Client: How does a binder cover an oily patch that has charges along its edge? This site, on a type II toxin-antitoxin system YafO family toxin from Rhodoferax sp., mixes leucine, methionine and phenylalanine with arginine, lysine and aspartate.

The target: MKVHVTSQLSAQLLAVSQHAESVLVRKFTEWKSGPDDGHYWFSQNKRGDDCLLFHVHLIPNNEPAARREWDRLWRGPPVRPWRRRSDRYLLYADGKRHGYLLIALLEDPGAHDLWQPLNRKMLEDFVVVADNFDFNGSVP

The starting minibinder, 86 residues long: MEYSPAYYRFLEVAFEVRGMKDEKEAEEKARKGAEELAKKQPAFVRIFGPEIVIERLAEHILEEGRKISEEEGEEAVRRVLEELRR

Computed backbone of the complex, before any changes:
Amino acid sequence: MKVHVTSQLSAQLLAVSQHAESVLVRKFTEWKSGPDDGHYWFSQNKRGDDCLLFHVHLIPNNEPAARREWDRLWRGPPVRPWRRRSDRYLLYADGKRHGYLLIALLEDPGAHDLWQPLNRKMLEDFVVVADNFDFNGSVP
Amino acid sequence: MEYSPAYYRFLEVAFEVRGMKDEKEAEEKARKGAEELAKKQPAFVRIFGPEIVIERLAEHILEEGRKISEEEGEEAVRRVLEELRR
């Protein structure tokens, strides 16, 4: 499984620590190698939308109440995976034969701002990145 | 549908730049509006830094100014004034 990272996301992760990128890539690979609801870090909302830009809810980092609920749902009996939600997103593309591209990490709080209409130009920028990766494997 | 106060402010700035004949004046107004709006977008500012967010918002304001109808602009003005009275 090939997992690529945009230069912007790589720089963001390097600012956190020299290991942050490799850890994120490893955790993403673990998630994609197993069931969608089988990883502590990720909760994918399966709405059936067909788009080139994917997002996944990440384990909360800056919101203690959200983190407690995430942990409660994780430790409890199996529940529908879409019930773990956060305001922290990983944006990625599935390029099929090209592998995956990790595009951006929207840290909590405020990941849901992605969907506000005033941010359309920035959302479109992410969609273009995903579209190019799907088409020709381009990693910006 | 009811938009956020930030989006109505965005539309109001777009409506204002729609009325400007001087391109430099419109760009300056769009940038000032974008600076205000960027303060309300913490997730994007943390990723891109404030300057890129301001640049993209200013571009969006100018683009919307070319599209916004008089009806939409008048609604945005009314909604911004209502928010200021709260």
């Amino acid at each position: 499984m090939k997992v690529h990272v945009t230069s912007q996301l790589s720089a963001q992760l390097l600012a956190v620590s020299q290991h942050a990128e490799s850890v994120l890539v490893r955790k993403f690979t673990e998630w994609k190698s197993g069931p969608d609801d089988g990883h502590y870090w990720f909760s994918q909302n399966k709405r059936g939308d067909d788009c080139l830009l994917f997002h996944v809810h990440l384990i909360p980092n800056n919101e203690p109440a959200a983190r407690r609920e995430w942990d409660r749902l994780w430790r409890g009996p199996p529940v529908r995976p879409w019930r773990r939600r956060s305001d922290r997103y990983l944006l990625y593309a599935d390029g099929k034969r090209h592998g995956y591209l990790l595009i951006a990490l929207l840290e909590d709080p405020g990941a849901h701002d992605l969907w506000q209409p005033l941010n359309r130009k920035m959302l479109e920028d992410f969609v273009v990145v995903a579209d190019n990766f799907d088409f020709n494997g381009s990693v910006p | 549908m009811e938009y956020s106060p930030a989006y109505y402010r965005f539309l109001e700035v777009a409506f204002e730049v729609r009325g400007m004949k001087d391109e430099k004046e419109a760009e300056e107004k769009a940038r000032k509006g974008a600076e205000e709006l960027a303060k309300k977008q913490p997730a994007f500012v943390r990723i891109f830094g404030p300057e890129i967010v301001i640049e993209r918002l200013a571009e969006h304001i100018l683009e919307e100014g070319r599209k916004i109808s008089e009806e939409e602009g008048e609604e945005a003005v009314r909604r911004v004034l209502e928010e200021l009275r709260r």

Consultant: The structures and outcomes here are predictions, with no measurements behind them. Binder helix 3 sets F44, I47 and F48 against a patch that includes target L106, L114, M122 and F126. Binder Y7, F10, L57 and H60 gather around L118 in a target loop. From helix 4, binder R56 forms a salt bridge with target D125, and binder E63 pairs with target R120 and K121. This design is the reference until a variant improves on it.

Client: What does V53->F/R56->N/H60->E do?

Consultant: It is predicted to destabilize the complex greatly. In the reference, these helix 4 residues supply contact with target M122, the salt bridge to D125, and hydrogen bonds to R120 and the L118 backbone. The variant cannot be placed reliably on the target, so its contacts are unknown and no single swap can be blamed.

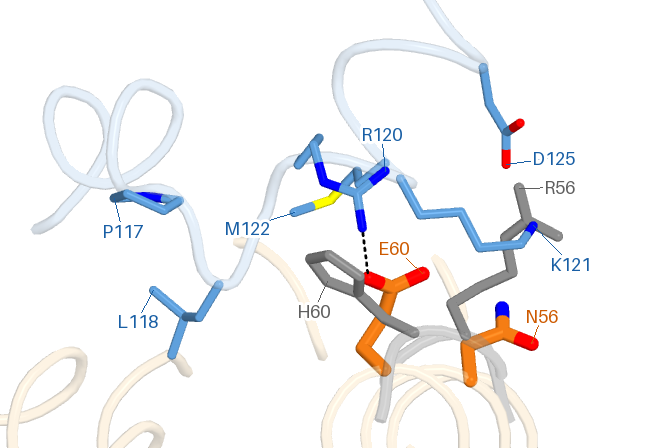
Binder swaps H60->E and R56->N near target P117, L118, R120, K121, M122 and D125, with old side chains gray, new ones orange and target residues blue. The close-ups each come from a single predicted structure, whose polar contacts are dashed; the description keeps to bonds found in a majority of the models.

Client: And Y7->F/F10->L/R56->Q?

Consultant: That is computed to be highly unfavorable. On binder helix 1, Y7 normally touches target P117 and L118, and F10 touches L118. The swaps remove a hydroxyl, a ring and the charge that pairs with target D125, but no trustworthy arrangement emerges to show which matters.

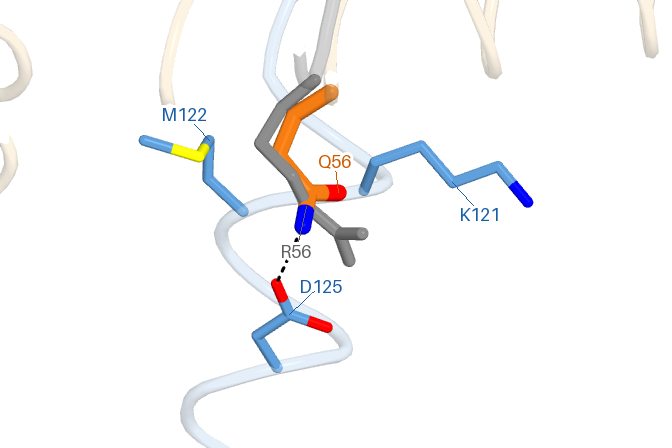
Binder R56->Q beside target K121, M122 and D125.

Client: How about Y7->R/R46->N/R56->K?

Consultant: It is computed to be unfavorable, and its placement is again uncertain. Lysine keeps the charge at binder position 56, though with shorter reach. The variant also gives up the Y7 ring and the arginine that hydrogen-bonds to the backbone of target E107 and P109. Any of these could contribute.

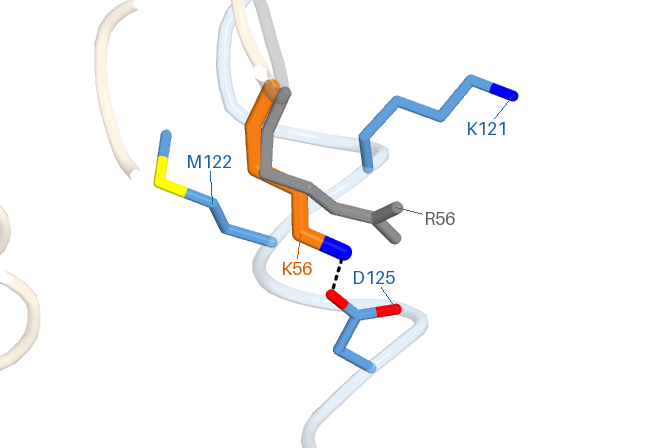
Binder R56->K beside target K121, M122 and D125.

Client: What happens with F10->L alone?

Consultant: It is predicted to stabilize the complex greatly, and becomes the reference. Leucine touches target L118 as phenylalanine does. Elsewhere, binder Y3 gains target P117, binder F48 gains target L106, and binder I52 replaces V53 against target M122. The smaller side chain may let the surfaces settle together better. The earlier loss with this swap therefore probably comes from Y7->F, R56->Q or both.

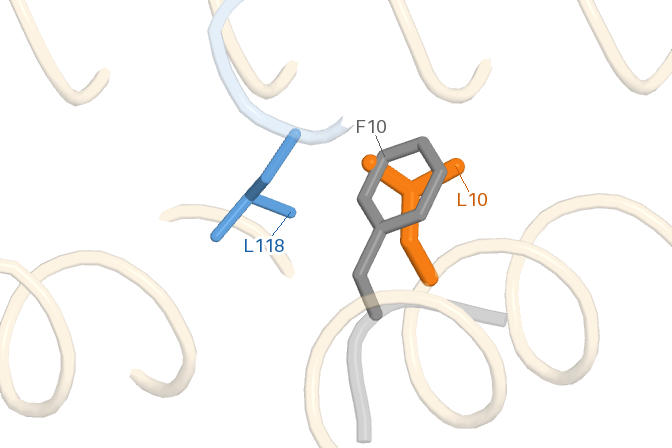
Binder F10->L beside target L118.

Client: What about F44->L/F48->Y/L57->R?

Consultant: Strong destabilization is predicted, with no dependable bound structure. In the reference, both phenylalanines cover the patch around target M122, and binder L57 lies against target L118. Shrinking one side chain while adding a hydroxyl and a charge plausibly spoils this nonpolar fit.

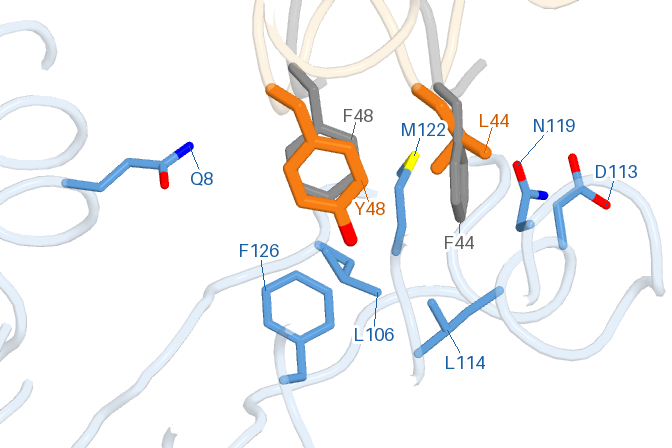
Binder F44->L and F48->Y among target residues including L106, L114, M122 and F126.

Client: Does E70->P make a difference?

Consultant: It is computed to be unfavorable. Neither residue at this helix 5 position keeps contact with the target, yet binder F44 and I52 lose target M122, and binder R46 loses its hydrogen bond to target P109, while binder F48 gains target Q8. Proline can distort a helix, so an indirect shift is possible.

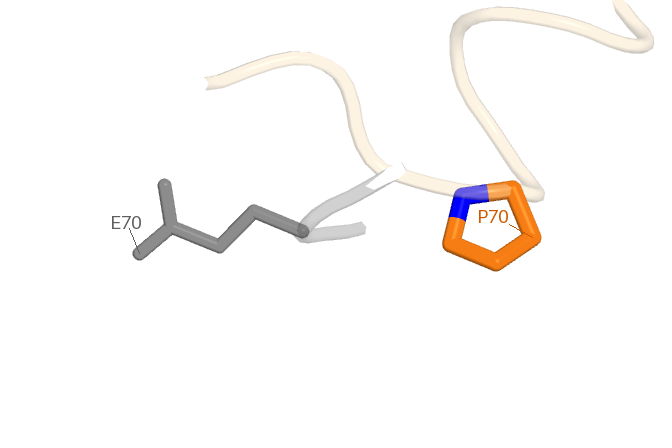
Binder E70->P, with the old binder laid onto the new pose and no target residue near enough to draw.

Client: And F48->Y by itself?

Consultant: This swap is predicted to destabilize the complex severely. The helix 3 ring still meets target M122 and F126 but trades L106 for Q8, and binder I52 leaves target M122. The only chemical addition is a hydroxyl, which is probably costly to strip of water in such oily surroundings.

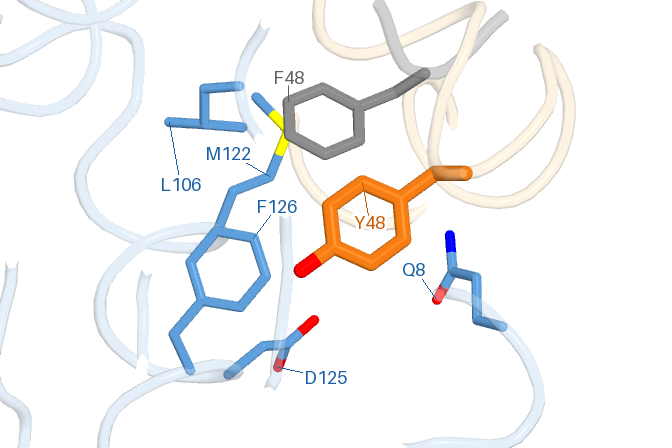
Binder F48->Y with target Q8, L106, M122, D125 and F126.

Client: How does L10->M/R46->F/L57->Q fare?

Consultant: It is computed to be very unfavorable. Binder M10 and Q57 still touch target L118, while binder F46 meets target Q12 in place of the hydrogen bond to P109. Binder Y3, F44 and F48 also lose contacts. A polar glutamine against leucine may be part of the cost, but its effect is not isolated.

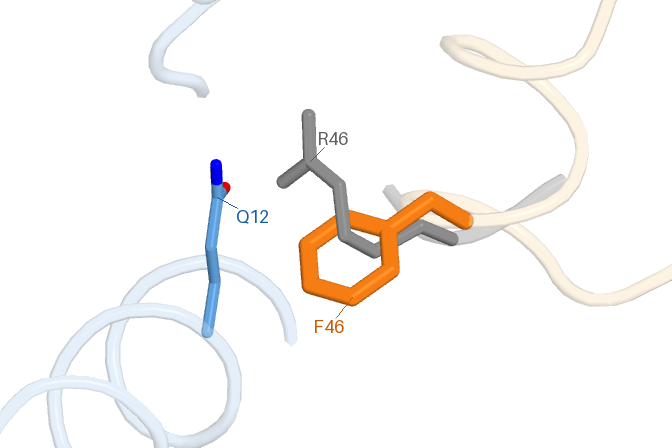
Binder R46->F near target Q12, with the old binder laid onto the new pose.

Client: What of A43->L/E64->V/E70->P?

Consultant: The combination is computed to be favorable, and all three swaps enter the reference. On helix 3, binder A43 only grazes target P109, G110 and D113, whereas leucine rests against L106. Binder V64 gives up a salt bridge to target R120. Nearby, binder I47 gains target F126 and binder F48 gains target D125, though some other helix 3 contacts go. Better nonpolar coverage could explain the gain, but no swap earns individual credit, especially as E70->P alone is unfavorable.

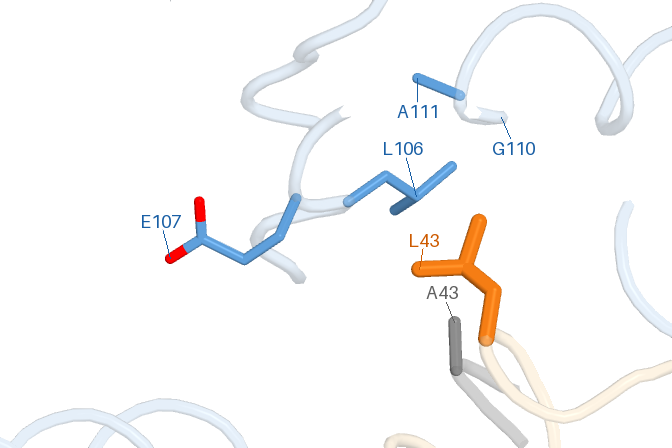
Binder A43->L near target L106, E107, G110 and A111, with the old binder laid onto the new pose.

Client: And Y3->F/Q41->N/L43->D?

Consultant: Predicted stability is essentially unchanged. In the binder's loops, F3 keeps target P117, and N41 keeps target L118 and the hydrogen bond to N119. Binder D43 leaves target L106 for P109 and G110, near the like charge of D113, while binder F48 recovers target L106. Such compensation suggests that leucine is not essential at position 43. The reference stays.

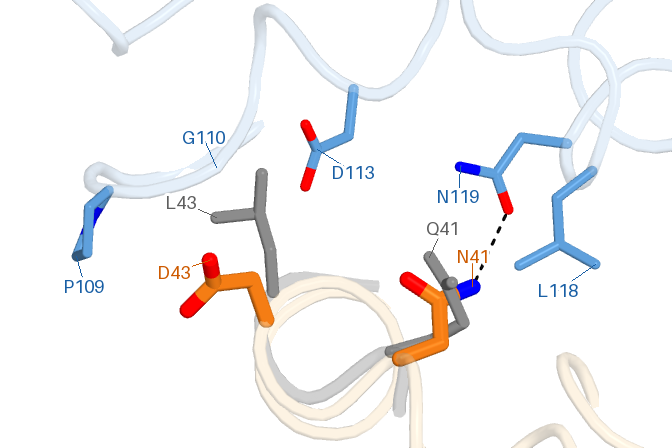
Binder L43->D and Q41->N near target P109, G110, D113, L118 and N119, with the old binder laid onto the new pose.

Client: What does H60->Q do?

Consultant: It is computed to be about neutral and is not kept. Histidine lies against target L118 and K121; glutamine retains K121 and hydrogen-bonds to the P117 backbone. One interaction may simply offset the other.

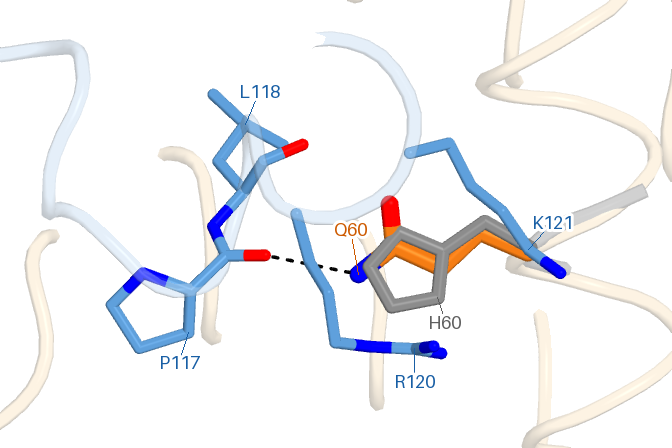
Binder H60->Q with target P117, L118, R120 and K121.

Client: How about L10->Y?

Consultant: A large destabilization is predicted. Tyrosine still touches target L118, but binder Q41 and H60 no longer nestle against that residue, and binder Y3 loses target P117. Together with the phenylalanine result, this suggests that a ring here crowds its neighbors off the target loop.

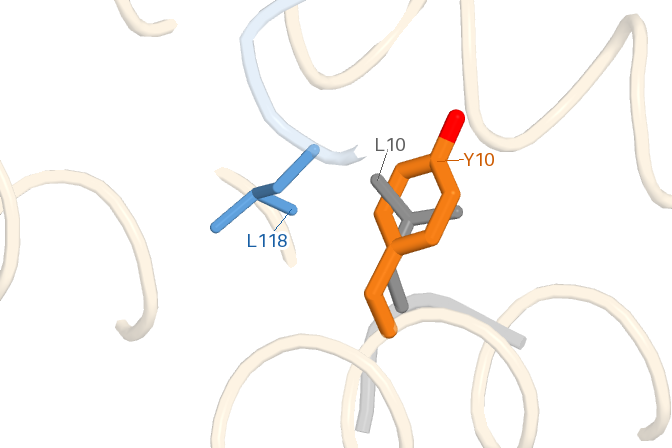
Binder L10->Y beside target L118.

Client: And F44->A?

Consultant: That is computed to be strongly unfavorable. From helix 3, binder F44 reaches target L106, L114, N119 and M122. The alanine variant has no reliable placement, but a methyl group would presumably leave much of that space empty.

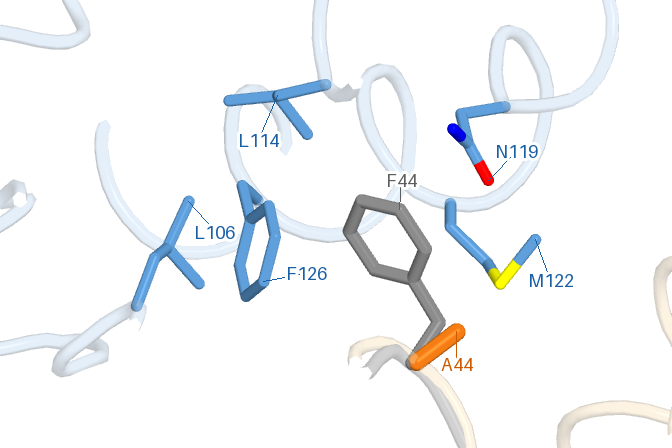
Binder F44->A with target L106, L114, N119, M122 and F126.

Client: What about Y3->F alone?

Consultant: The prediction is about the same as for the reference, which stays. Either ring rests on target P117, so the hydroxyl appears dispensable.

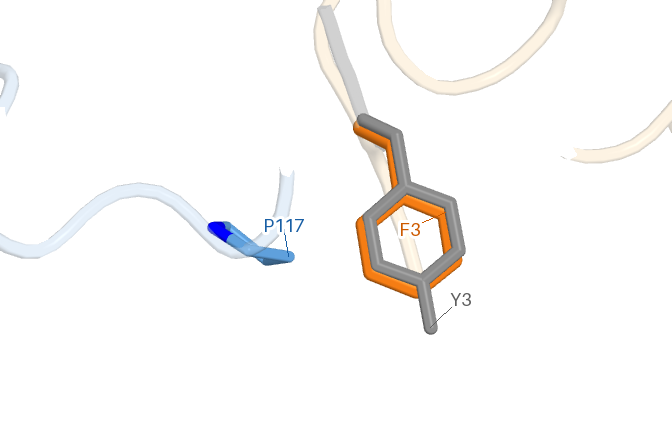
Binder Y3->F beside target P117.

Client: What comes of L10->Y/F44->W/R56->F?

Consultant: It is predicted to destabilize the complex greatly, leaving the new contacts undetermined. L10->Y is already costly alone. Tryptophan might overfill the space of binder F44, and phenylalanine cannot replace the salt bridge to target D125, but neither effect can be separated out.

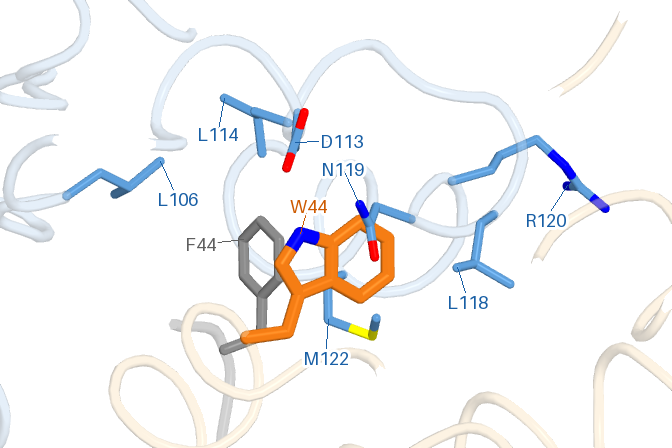
Binder F44->W among target residues including L106, L114, N119 and M122, with the variant laid onto the earlier design's pose.

Client: And Q41->N/E63->A/R79->K?

Consultant: It is computed to be unfavorable. Binder N41 keeps the hydrogen bond to target N119 but loses L118, and binder A63 cannot pair with target R120 and K121. Position 79, on binder helix 5, has no lasting target contact either way. The lost salt bridges are a plausible cause, since Q41->N is tolerated in another combination.

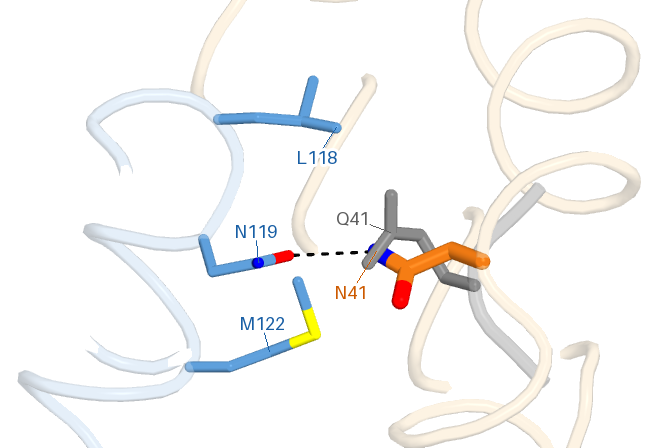
Binder Q41->N with target L118, N119 and M122.

Client: Which design comes out best overall?

Consultant: The one carrying F10->L/A43->L/E64->V/E70->P. It is computed to be far more favorable than the start, and its interface is predicted with confidence.

Its sequence: MEYSPAYYRLLEVAFEVRGMKDEKEAEEKARKGAEELAKKQPLFVRIFGPEIVIERLAEHILEVGRKISPEEGEEAVRRVLEELRR

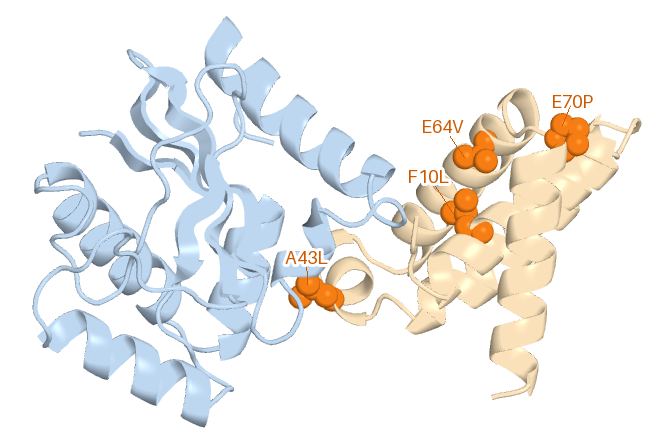
The whole final complex, with the target pale blue, the binder pale orange and side chains that differ from the start as orange spheres.

Client: So what does this target want from a binder?

Consultant: The predictions favor phenylalanine at binder positions 44 and 48, with I47 alongside, over the patch formed by target L106, L114, M122 and F126. Around target L118, they favor leucine at binder position 10, accompanied by Y7 and L57. At the charged edge, they support keeping binder R56 opposite target D125 and binder E63 opposite target R120 and K121, although that evidence comes only from combined swaps. Binder position 3 accepts tyrosine or phenylalanine, and position 60 histidine or glutamine. The changes they most clearly advise against in the binder are an aromatic ring at 10, truncation to alanine at 44 and a hydroxyl on the ring at 48.